# Nanobody mutations at the surface of a VapC toxin

The target is a type II toxin-antitoxin system VapC family toxin from Alphaproteobacteria, possibly a single domain of it: MYFDGTTLITLLADPDRAAAALVGAHRRFTSPLAVIEVLAARPDAGVTEFLDAQGIELRDMPPAHRLVEFAQAEGGADVGRLLHGACAAYYEAEVFVLPPQV

The starting binder is a nanobody (VHH): QVQLQESGGGLVAAGGSLRLSCAASGNSLRRYRVGWYRQAPGKERELVASINNDGDTNYADSVKGRFTISRDNAKNTVYLAMASLKPEDTAVYYCAAILLWYPVPDVYGAEYYQYWGQGTQVTVSS

The predicted pose of the binder on its target:
């Protein structure tokens, strides 16, 4: 499972929801982009401690040519969505989507 | 582009078992979450089970403990093992796939899956 910045912000705000939502997720990781998005919104967030507590690995961004190739193939309007999608695609991982109502 | 082909449907007595197969061609299933959906006459298509490339699964409450979804990436195939079958499990069963990196809206509904098989009939007699 790949976690984007919006998801990390939501899970950081609700630790009980985080624990419940991640049950059964085998591989968990995020990117520097997502971490920067968290810190841009909440500069004092304990994001490193949260990632460690939830077993979420921080992996490197894909190589530049892989980002460009993904954007060319996918197209679309939102740069953030393309960059997160490229991270998930590079590592062959599903983008995590929080279940409804929570 | 991926093409999906279901097999393994048929007529079975209540309490019996079946295994459905979803064979994919044209692309690797490593790129997709694969789901089994079913549709009974006059009802909406509903999620039965889904599985991603890492083996993370979801099950409908009505099938938990009776059905098992699994994948074999070497055969590019996803399976639905159905046990303790009931007459209410009677439906056309569809295999569906969505790219792993497409974040769908908050609901994993049938309308978000990009690729579909033709369906296979499962009939459970009482």
């Amino acid at each position: 499972m790949y976690f984007d910045g919006t998801t990390l912000i939501t899970l950081l705000a609700d630790p009980d929801r985080a624990a419940a939502a991640l049950v059964g997720a085998h591989r968990r990781f995020t990117s520097p982009l997502a971490v920067i998005e968290v810190l841009a919104a909440r500069p004092d967030a304990g994001v490193t401690e949260f990632l460690d507590a939830q077993g979420i690995e921080l992996r490197d961004m894909p190589p530049a040519h892989r980002l460009v190739e993904f954007a060319q193939a996918e197209g679309g309007a939102d740069v953030g969505r393309l960059l997160h999608g490229a991270c998930a695609a590079y590592y062959e991982a599903e983008v995590f989507v929080l279940p409804p109502q929570v | 582009q991926v093409q999906l082909q279901e097999s393994g449907g048929g007529l079975v007595a209540a309490g019996g078992s079946l295994r459905l197969s979803c064979a994919a061609s044209g692309n690797s299933l490593r790129r997709y979450r694969v789901g089994w959906y079913r549709q009974a006459p006059g009802k909406e298509r509903e999620l039965v089970a889904s599985i991603n490339n890492d083996g993370d699964t979801n099950y409908a409450d009505s099938v938990k403990g009776r059905f098992t979804i699994s994948r074999d990436n070497a055969k590019n195939t996803v399976y639905l093992a159905m046990a303790s079958l009931k007459p209410e499990d009677t439906a056309v069963y569809y295999c569906a796939a969505i790219l792993l990196w497409y974040p769908v809206p908050d609901v994993y509904g049938a309308e978000y899956y990009q690729y579909w098989g033709q369906g296979t009939q499962v009939t459970v007699s009482s």

Residues are numbered sequentially along each chain, not by an antibody scheme. The site spans target M1, the segment from G24 to R27, a helical surface including F70, E74, G85 and A89, and a loop beginning at E92.

Initially, binder R33 (CDR1) and N52 (CDR2) engage target E94, while binder D54 and D56 (CDR2) meet target R27 and H26, respectively. In CDR3, binder L100 lies along the target loop, and binder W101 and Y102 reach the helical surface.

None of these binders has been made or assayed, and all structures and binding effects are computed. Every mutation is in the binder, and each candidate is built from and compared with the working design, the best so far.

## 1. R30F and R33K

Both mutations fall in CDR1, where R30 grazes target E92 and R33 forms a salt bridge with target E94. The pair is predicted to be deleterious and is not kept. No reliable pose emerges. Phenylalanine removes a positive charge near an acidic loop, and lysine offers fewer hydrogen bonds than arginine, so either could be responsible.

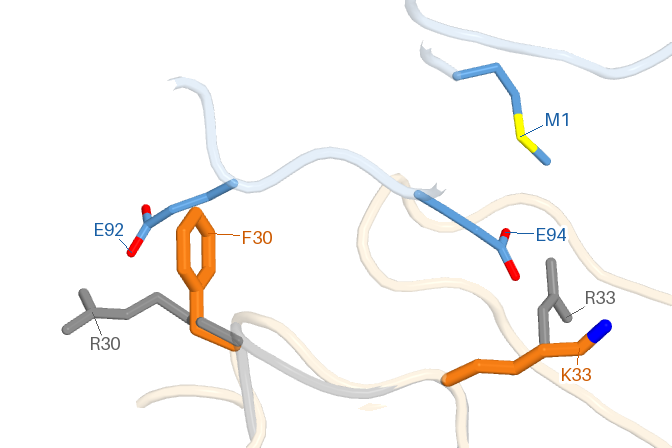
R33K and R30F overlaid on the earlier pose near target M1, E92 and E94, with old side chains gray, new ones orange and target residues blue. The close-ups each come from a single predicted structure, whose polar contacts are dashed; a bond that most other predictions lack is treated as absent in the text.

## 2. G55E and L100M

G55 in CDR2 brushes target H26. L100 in CDR3 rests against target A93 and E94 and makes a backbone-to-backbone hydrogen bond with target V95. Predicted affinity increases, and both mutations enter the working design.

E55 and M100 keep their predecessors' contacts. Binder W101 trades target G85 for A88, binder Y102 gains target F70, and binder P103 gains target V95. Flexible methionine may let CDR3 settle more closely, although its effect cannot be separated from that of E55.

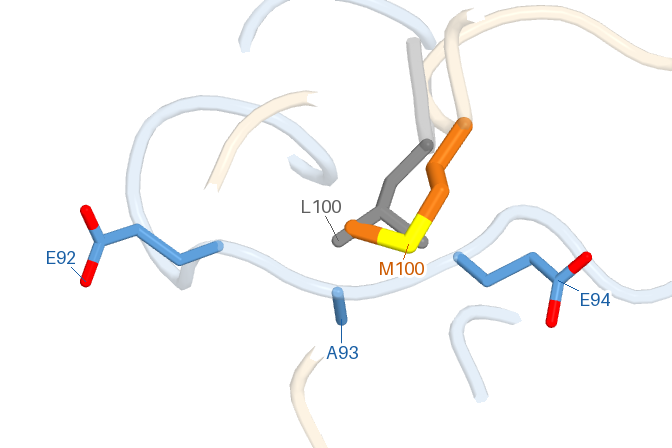
L100M beside target E92, A93 and E94.

## 3. R30Y and D54N

R30 now lies against target E92, and D54 in CDR2 forms a salt bridge with target R27. This candidate ranks far lower and is discarded. Its placement is uncertain. Asparagine keeps the size of aspartate without the charge, so the likely problem is that two charged residues facing oppositely charged partners become neutral together.

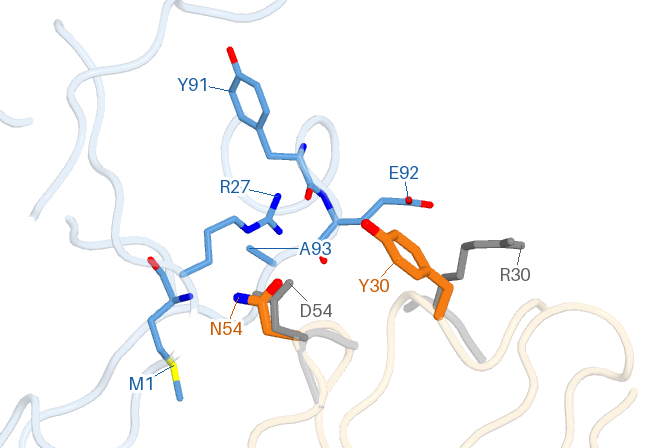
D54N and R30Y overlaid on the earlier pose near target M1, R27 and E92.

## 4. R30H and Y102D

R30 contacts target E92, while Y102 in CDR3 touches target F70, E74 and R81 and hydrogen-bonds to E74. The predicted effect is strongly negative, and neither mutation is retained. The complex cannot be modelled with confidence. Aspartate could repel target E74, and histidine is a short, mostly neutral substitute for arginine.

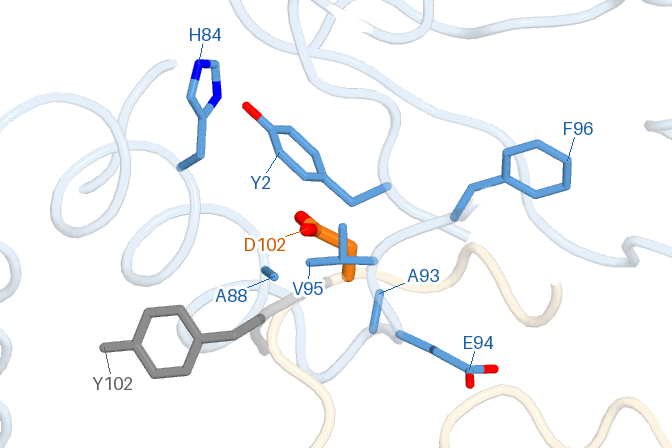
Y102D overlaid on the earlier pose near target H84, A88, E94 and V95.

## 5. M100Y and P105F

In CDR3, M100 contacts target A93 and E94 and bonds to the V95 backbone, while P105 skims target V97 and P100. These mutations are expected to reduce affinity sharply and are dropped. No dependable pose is found. Two added aromatic rings may crowd the interface, and losing proline may loosen the loop.

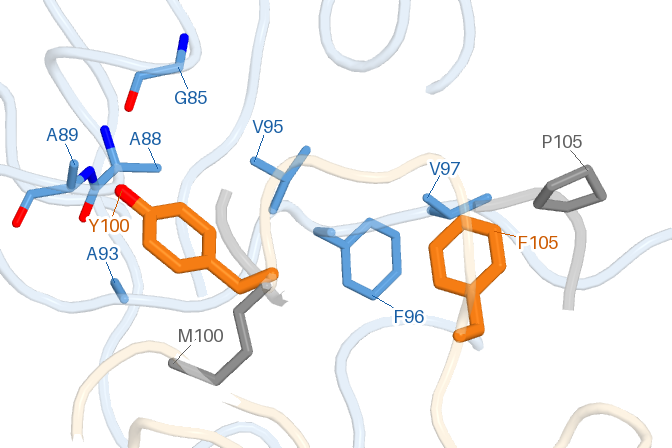
M100Y and P105F overlaid on the earlier pose near target A89, A93, V95 and V97.

## 6. P103S

P103 in CDR3 sits against target V95. Serine here is predicted to be strongly deleterious, so proline stays. The candidate has no well-defined binding position. Proline's ring supplies both a nonpolar surface and a backbone constraint, and the constraint may help orient the neighboring binder residues, including W101.

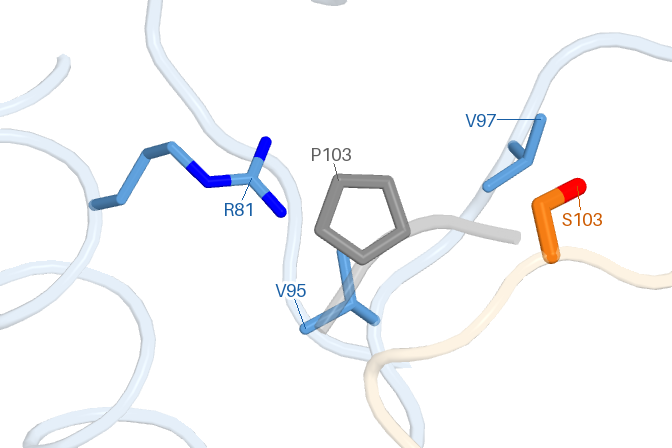
P103S overlaid on the earlier pose near target R81, V95 and V97.

## 7. E55Q and P103Y

E55 makes only marginal contact with target H26, and P103 rests on target V95. Predicted affinity decreases steeply, leaving the working design unchanged. Again the pose is unresolved. E55Q may contribute, but the poor results with both a small and a large residue at 103 suggest that proline's geometry matters.

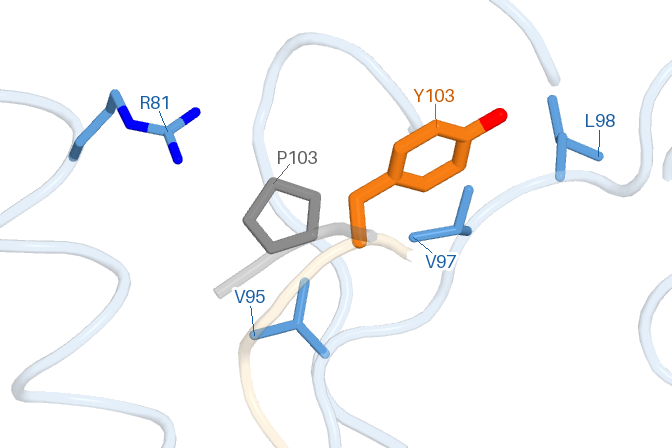
P103Y overlaid on the earlier pose near target R81, V95, V97 and L98.

## 8. D54L

D54 lies against target R27 and forms a salt bridge with it. With leucine in its place, the candidate ranks far lower and is set aside. No trustworthy pose is obtained. Leucine, like asparagine earlier, cannot balance the arginine's charge, and this single mutation suggests that the salt bridge is an important anchor.

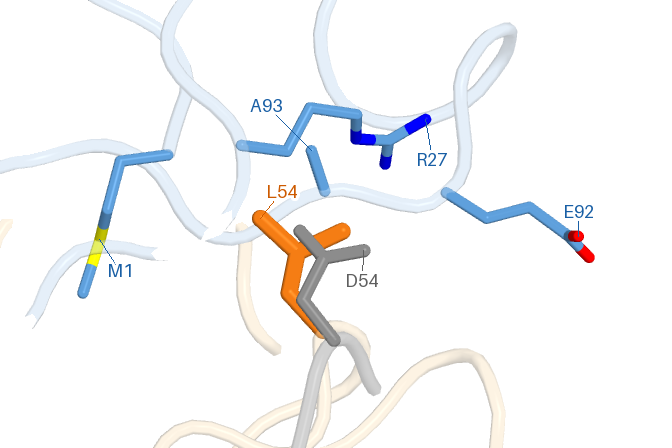
D54L overlaid on the earlier pose near target M1, R27, E92 and A93.

## 9. Y102R and V107P

Y102 contacts target F70 and R81 and hydrogen-bonds to target E74. V107, further along CDR3, just reaches target E94. The pair is predicted to be beneficial, and both mutations are carried forward.

R102 has no persistent target contact in this model, whereas P107 settles against target V97 and binder W101 regains target G85. Proline may stiffen the loop, and arginine may suit the vicinity of target E74, but neither is tested alone.

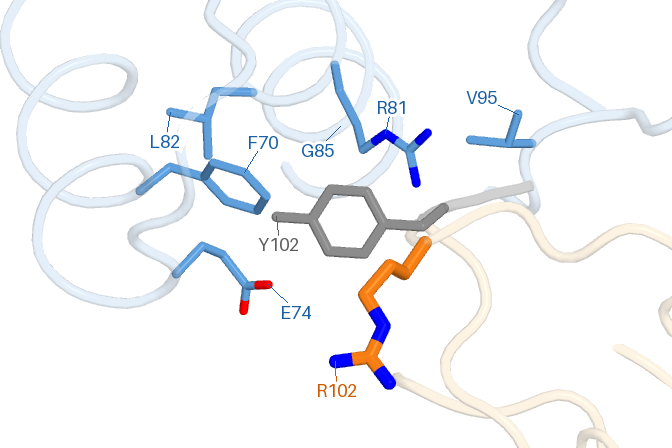
Y102R near target F70, E74, R81 and G85.

## 10. M100R and V104Y

M100 lies along target A93 and E94 with its backbone bonded to V95, and V104 in CDR3 lightly touches target V97. The predicted effect is strongly negative, so both original residues remain. The binder cannot be placed reliably. Arginine may fit poorly in methionine's space despite the nearby acids, or tyrosine may disturb the loop.

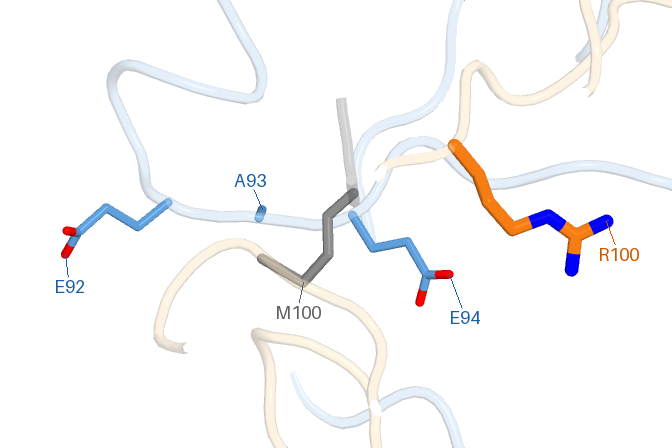
M100R overlaid on the earlier pose near target E92, A93 and E94.

## 11. R30Y

In the current working design, R30 forms a salt bridge with target E92. Tyrosine alone is expected to reduce affinity greatly and is not adopted.

Y30 touches target E92 but cannot pair with its charge. Binder W101 shifts from target G85 toward E92 and A93, and binder M100 loses target A93. The missing positive charge is the likely cause, and it may also have hurt the earlier candidates with F, Y or H here.

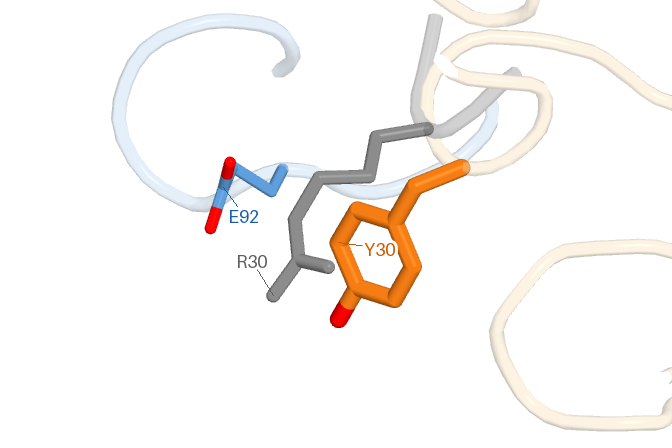
R30Y beside target E92.

## 12. D56M and M100K

D56 in CDR2 contacts target M1 and A25 and hydrogen-bonds to both the backbone and side chain of target H26. M100 retains its contacts with target A93, E94 and V95. Predicted affinity decreases markedly, and the candidate is abandoned.

The model gives no credible pose. Methionine cannot reproduce aspartate's hydrogen bonds, and lysine puts a charge where nonpolar residues have fared well. Either change might account for the result.

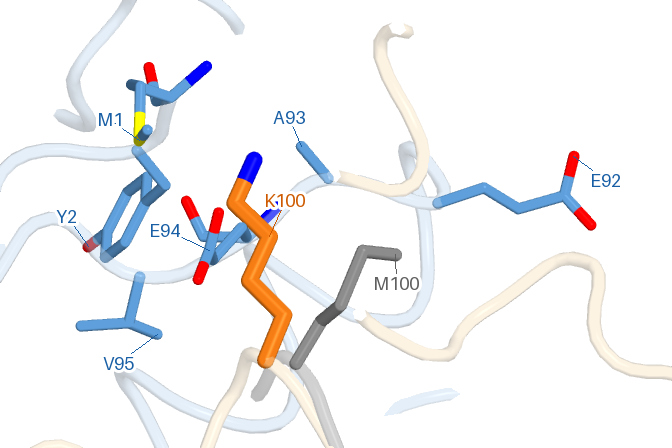
M100K overlaid on the earlier pose near target E92, A93, E94 and V95.

## 13. N52T and D54E

In CDR2, N52 hydrogen-bonds to target E94, and D54 pairs with target R27. The candidate ranks far lower, and neither mutation is kept. Its binding position is uncertain. Although polarity and charge are preserved, threonine may fall short of E94 and glutamate may overreach R27, suggesting that side-chain length matters here.

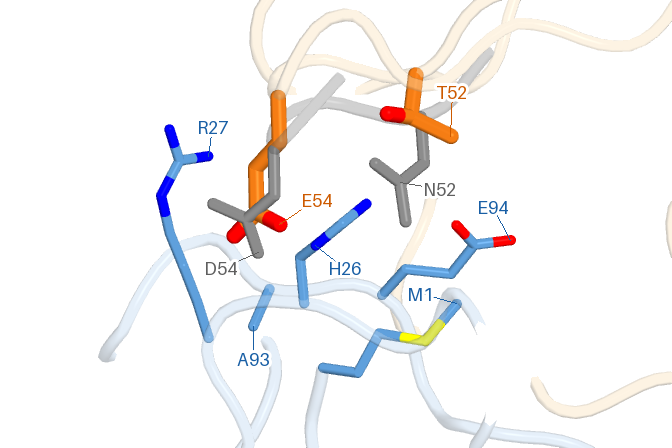
D54E and N52T near target H26, R27 and E94.

## 14. I98R

I98, near the start of CDR3, has no lasting contact with the target. The mutation is expected to enhance affinity and joins the working design.

R98 forms a salt bridge with target E94. Binder W101 also gains a hydrogen bond to target E74, while binder P103 loses target V95. The gain probably comes from a long, positive side chain reaching an acid that isoleucine could not engage.

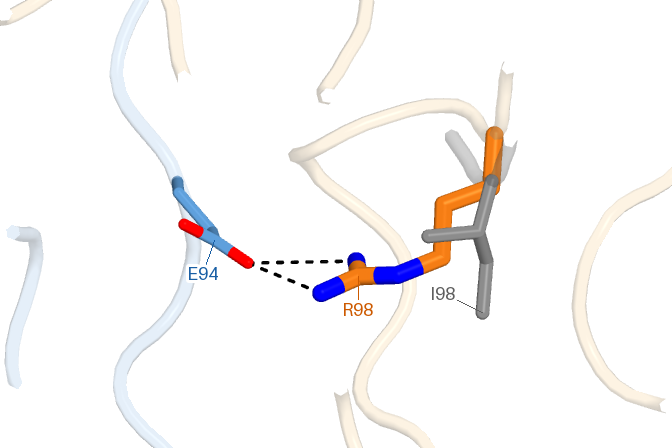
I98R beside target E94.

## 15. Y108R

Y108 in CDR3 likewise makes no consistent target contact. Arginine here is predicted to be neutral, and the working design keeps tyrosine. R108 also stays clear of the target, which suggests that extra positive charge helps little without a partner in reach.

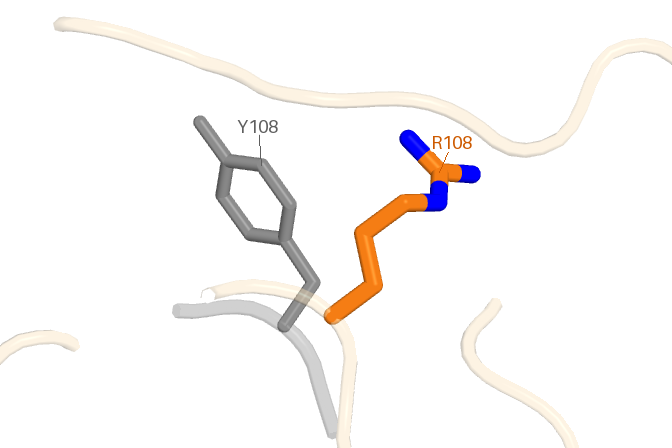
Y108R, with no target residue close enough to be drawn.

## 16. R30Y and R98W

R30 and R98 form salt bridges with target E92 and E94, respectively. The predicted effect of replacing both is strongly negative, and the arginines are retained.

Y30 still touches target E92, but W98 scarcely reaches target E94. Binder N52 loses its close packing with E94, and binder W101 gains target A88 while losing G85 and the hydrogen bond to E74. Aromatic bulk appears not to replace charge pairing, though R30Y was already costly alone, so the share of R98W is unknown.

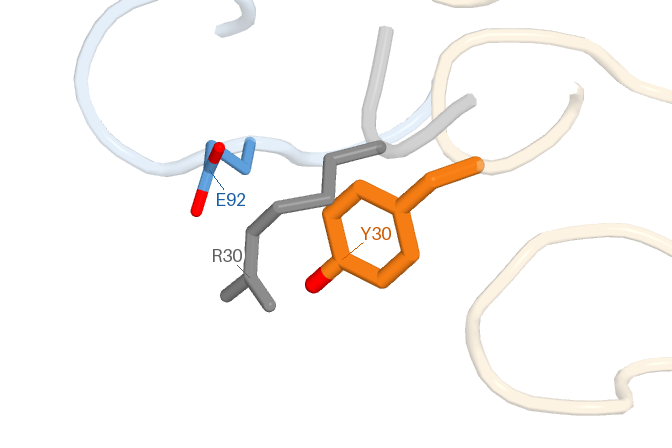
R30Y beside target E92.

## 17. M100Y

M100 rests against target A93 and E94 and hydrogen-bonds to the V95 backbone. Tyrosine is predicted to be strongly deleterious, so methionine stays.

Y100 preserves these contacts and adds target E92, while binder R30 loses its packing against that residue. The ring may intrude on the space R30 uses, so an added contact need not mean a better fit.

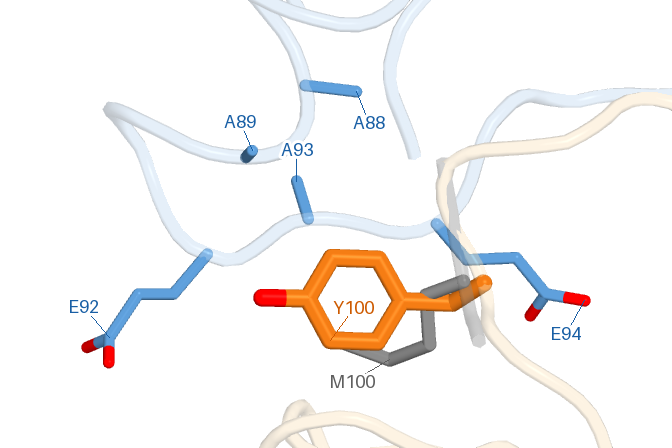
M100Y near target A88, A89, E92, A93 and E94.

## The final design

The best design overall is candidate 14, which carries G55E, I98R, L100M, Y102R and V107P: QVQLQESGGGLVAAGGSLRLSCAASGNSLRRYRVGWYRQAPGKERELVASINNDEDTNYADSVKGRFTISRDNAKNTVYLAMASLKPEDTAVYYCAARLMWRPVPDPYGAEYYQYWGQGTQVTVSS

It ranks far higher than the starting nanobody, and its interface is predicted with confidence. In this model, binder R102 forms a salt bridge with target E74, binder P103 rests against target R81, and binder N53 hydrogen-bonds to the backbone of target E92.

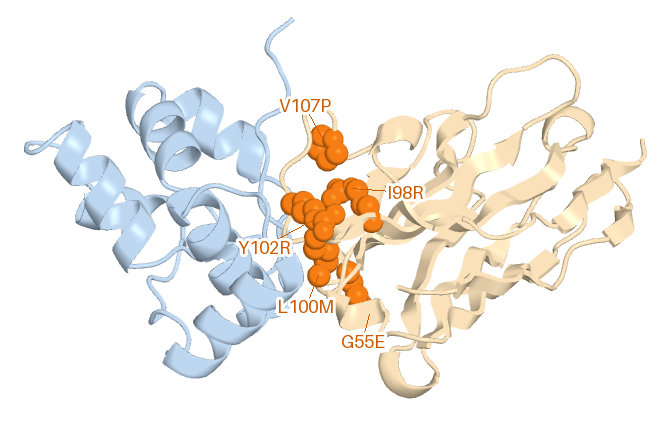
The final complex, with the target pale blue, the binder pale orange and side chains that differ from the start shown as orange spheres.

## What the target favors in a binder

The predictions favor arginines placed within reach of the target's acids: binder R30 at E92, R33 and R98 at E94, and R102 at E74. Single mutations support R30 and R98, whereas R33 and R102 were varied only in pairs. In CDR2, the predictions favor short polar residues, with D54 facing target R27, D56 bonding to target H26, and N52 bonding to target E94.

In CDR3, they favor a nonpolar, nonaromatic residue such as methionine at 100, with its backbone bonded to target V95, and proline at 103. Binder W101, which was never mutated, covers target F70, G85 and A89. E55 and P107 are compatible with the site, but their individual value is unresolved.

The changes to avoid, on these predictions, are neutralizing binder R30 or D54, replacing P103, and putting tyrosine at 100. Lysine or arginine at 100 is also suspect, though tested only alongside other mutations, and positive charge away from the target shows no predicted benefit.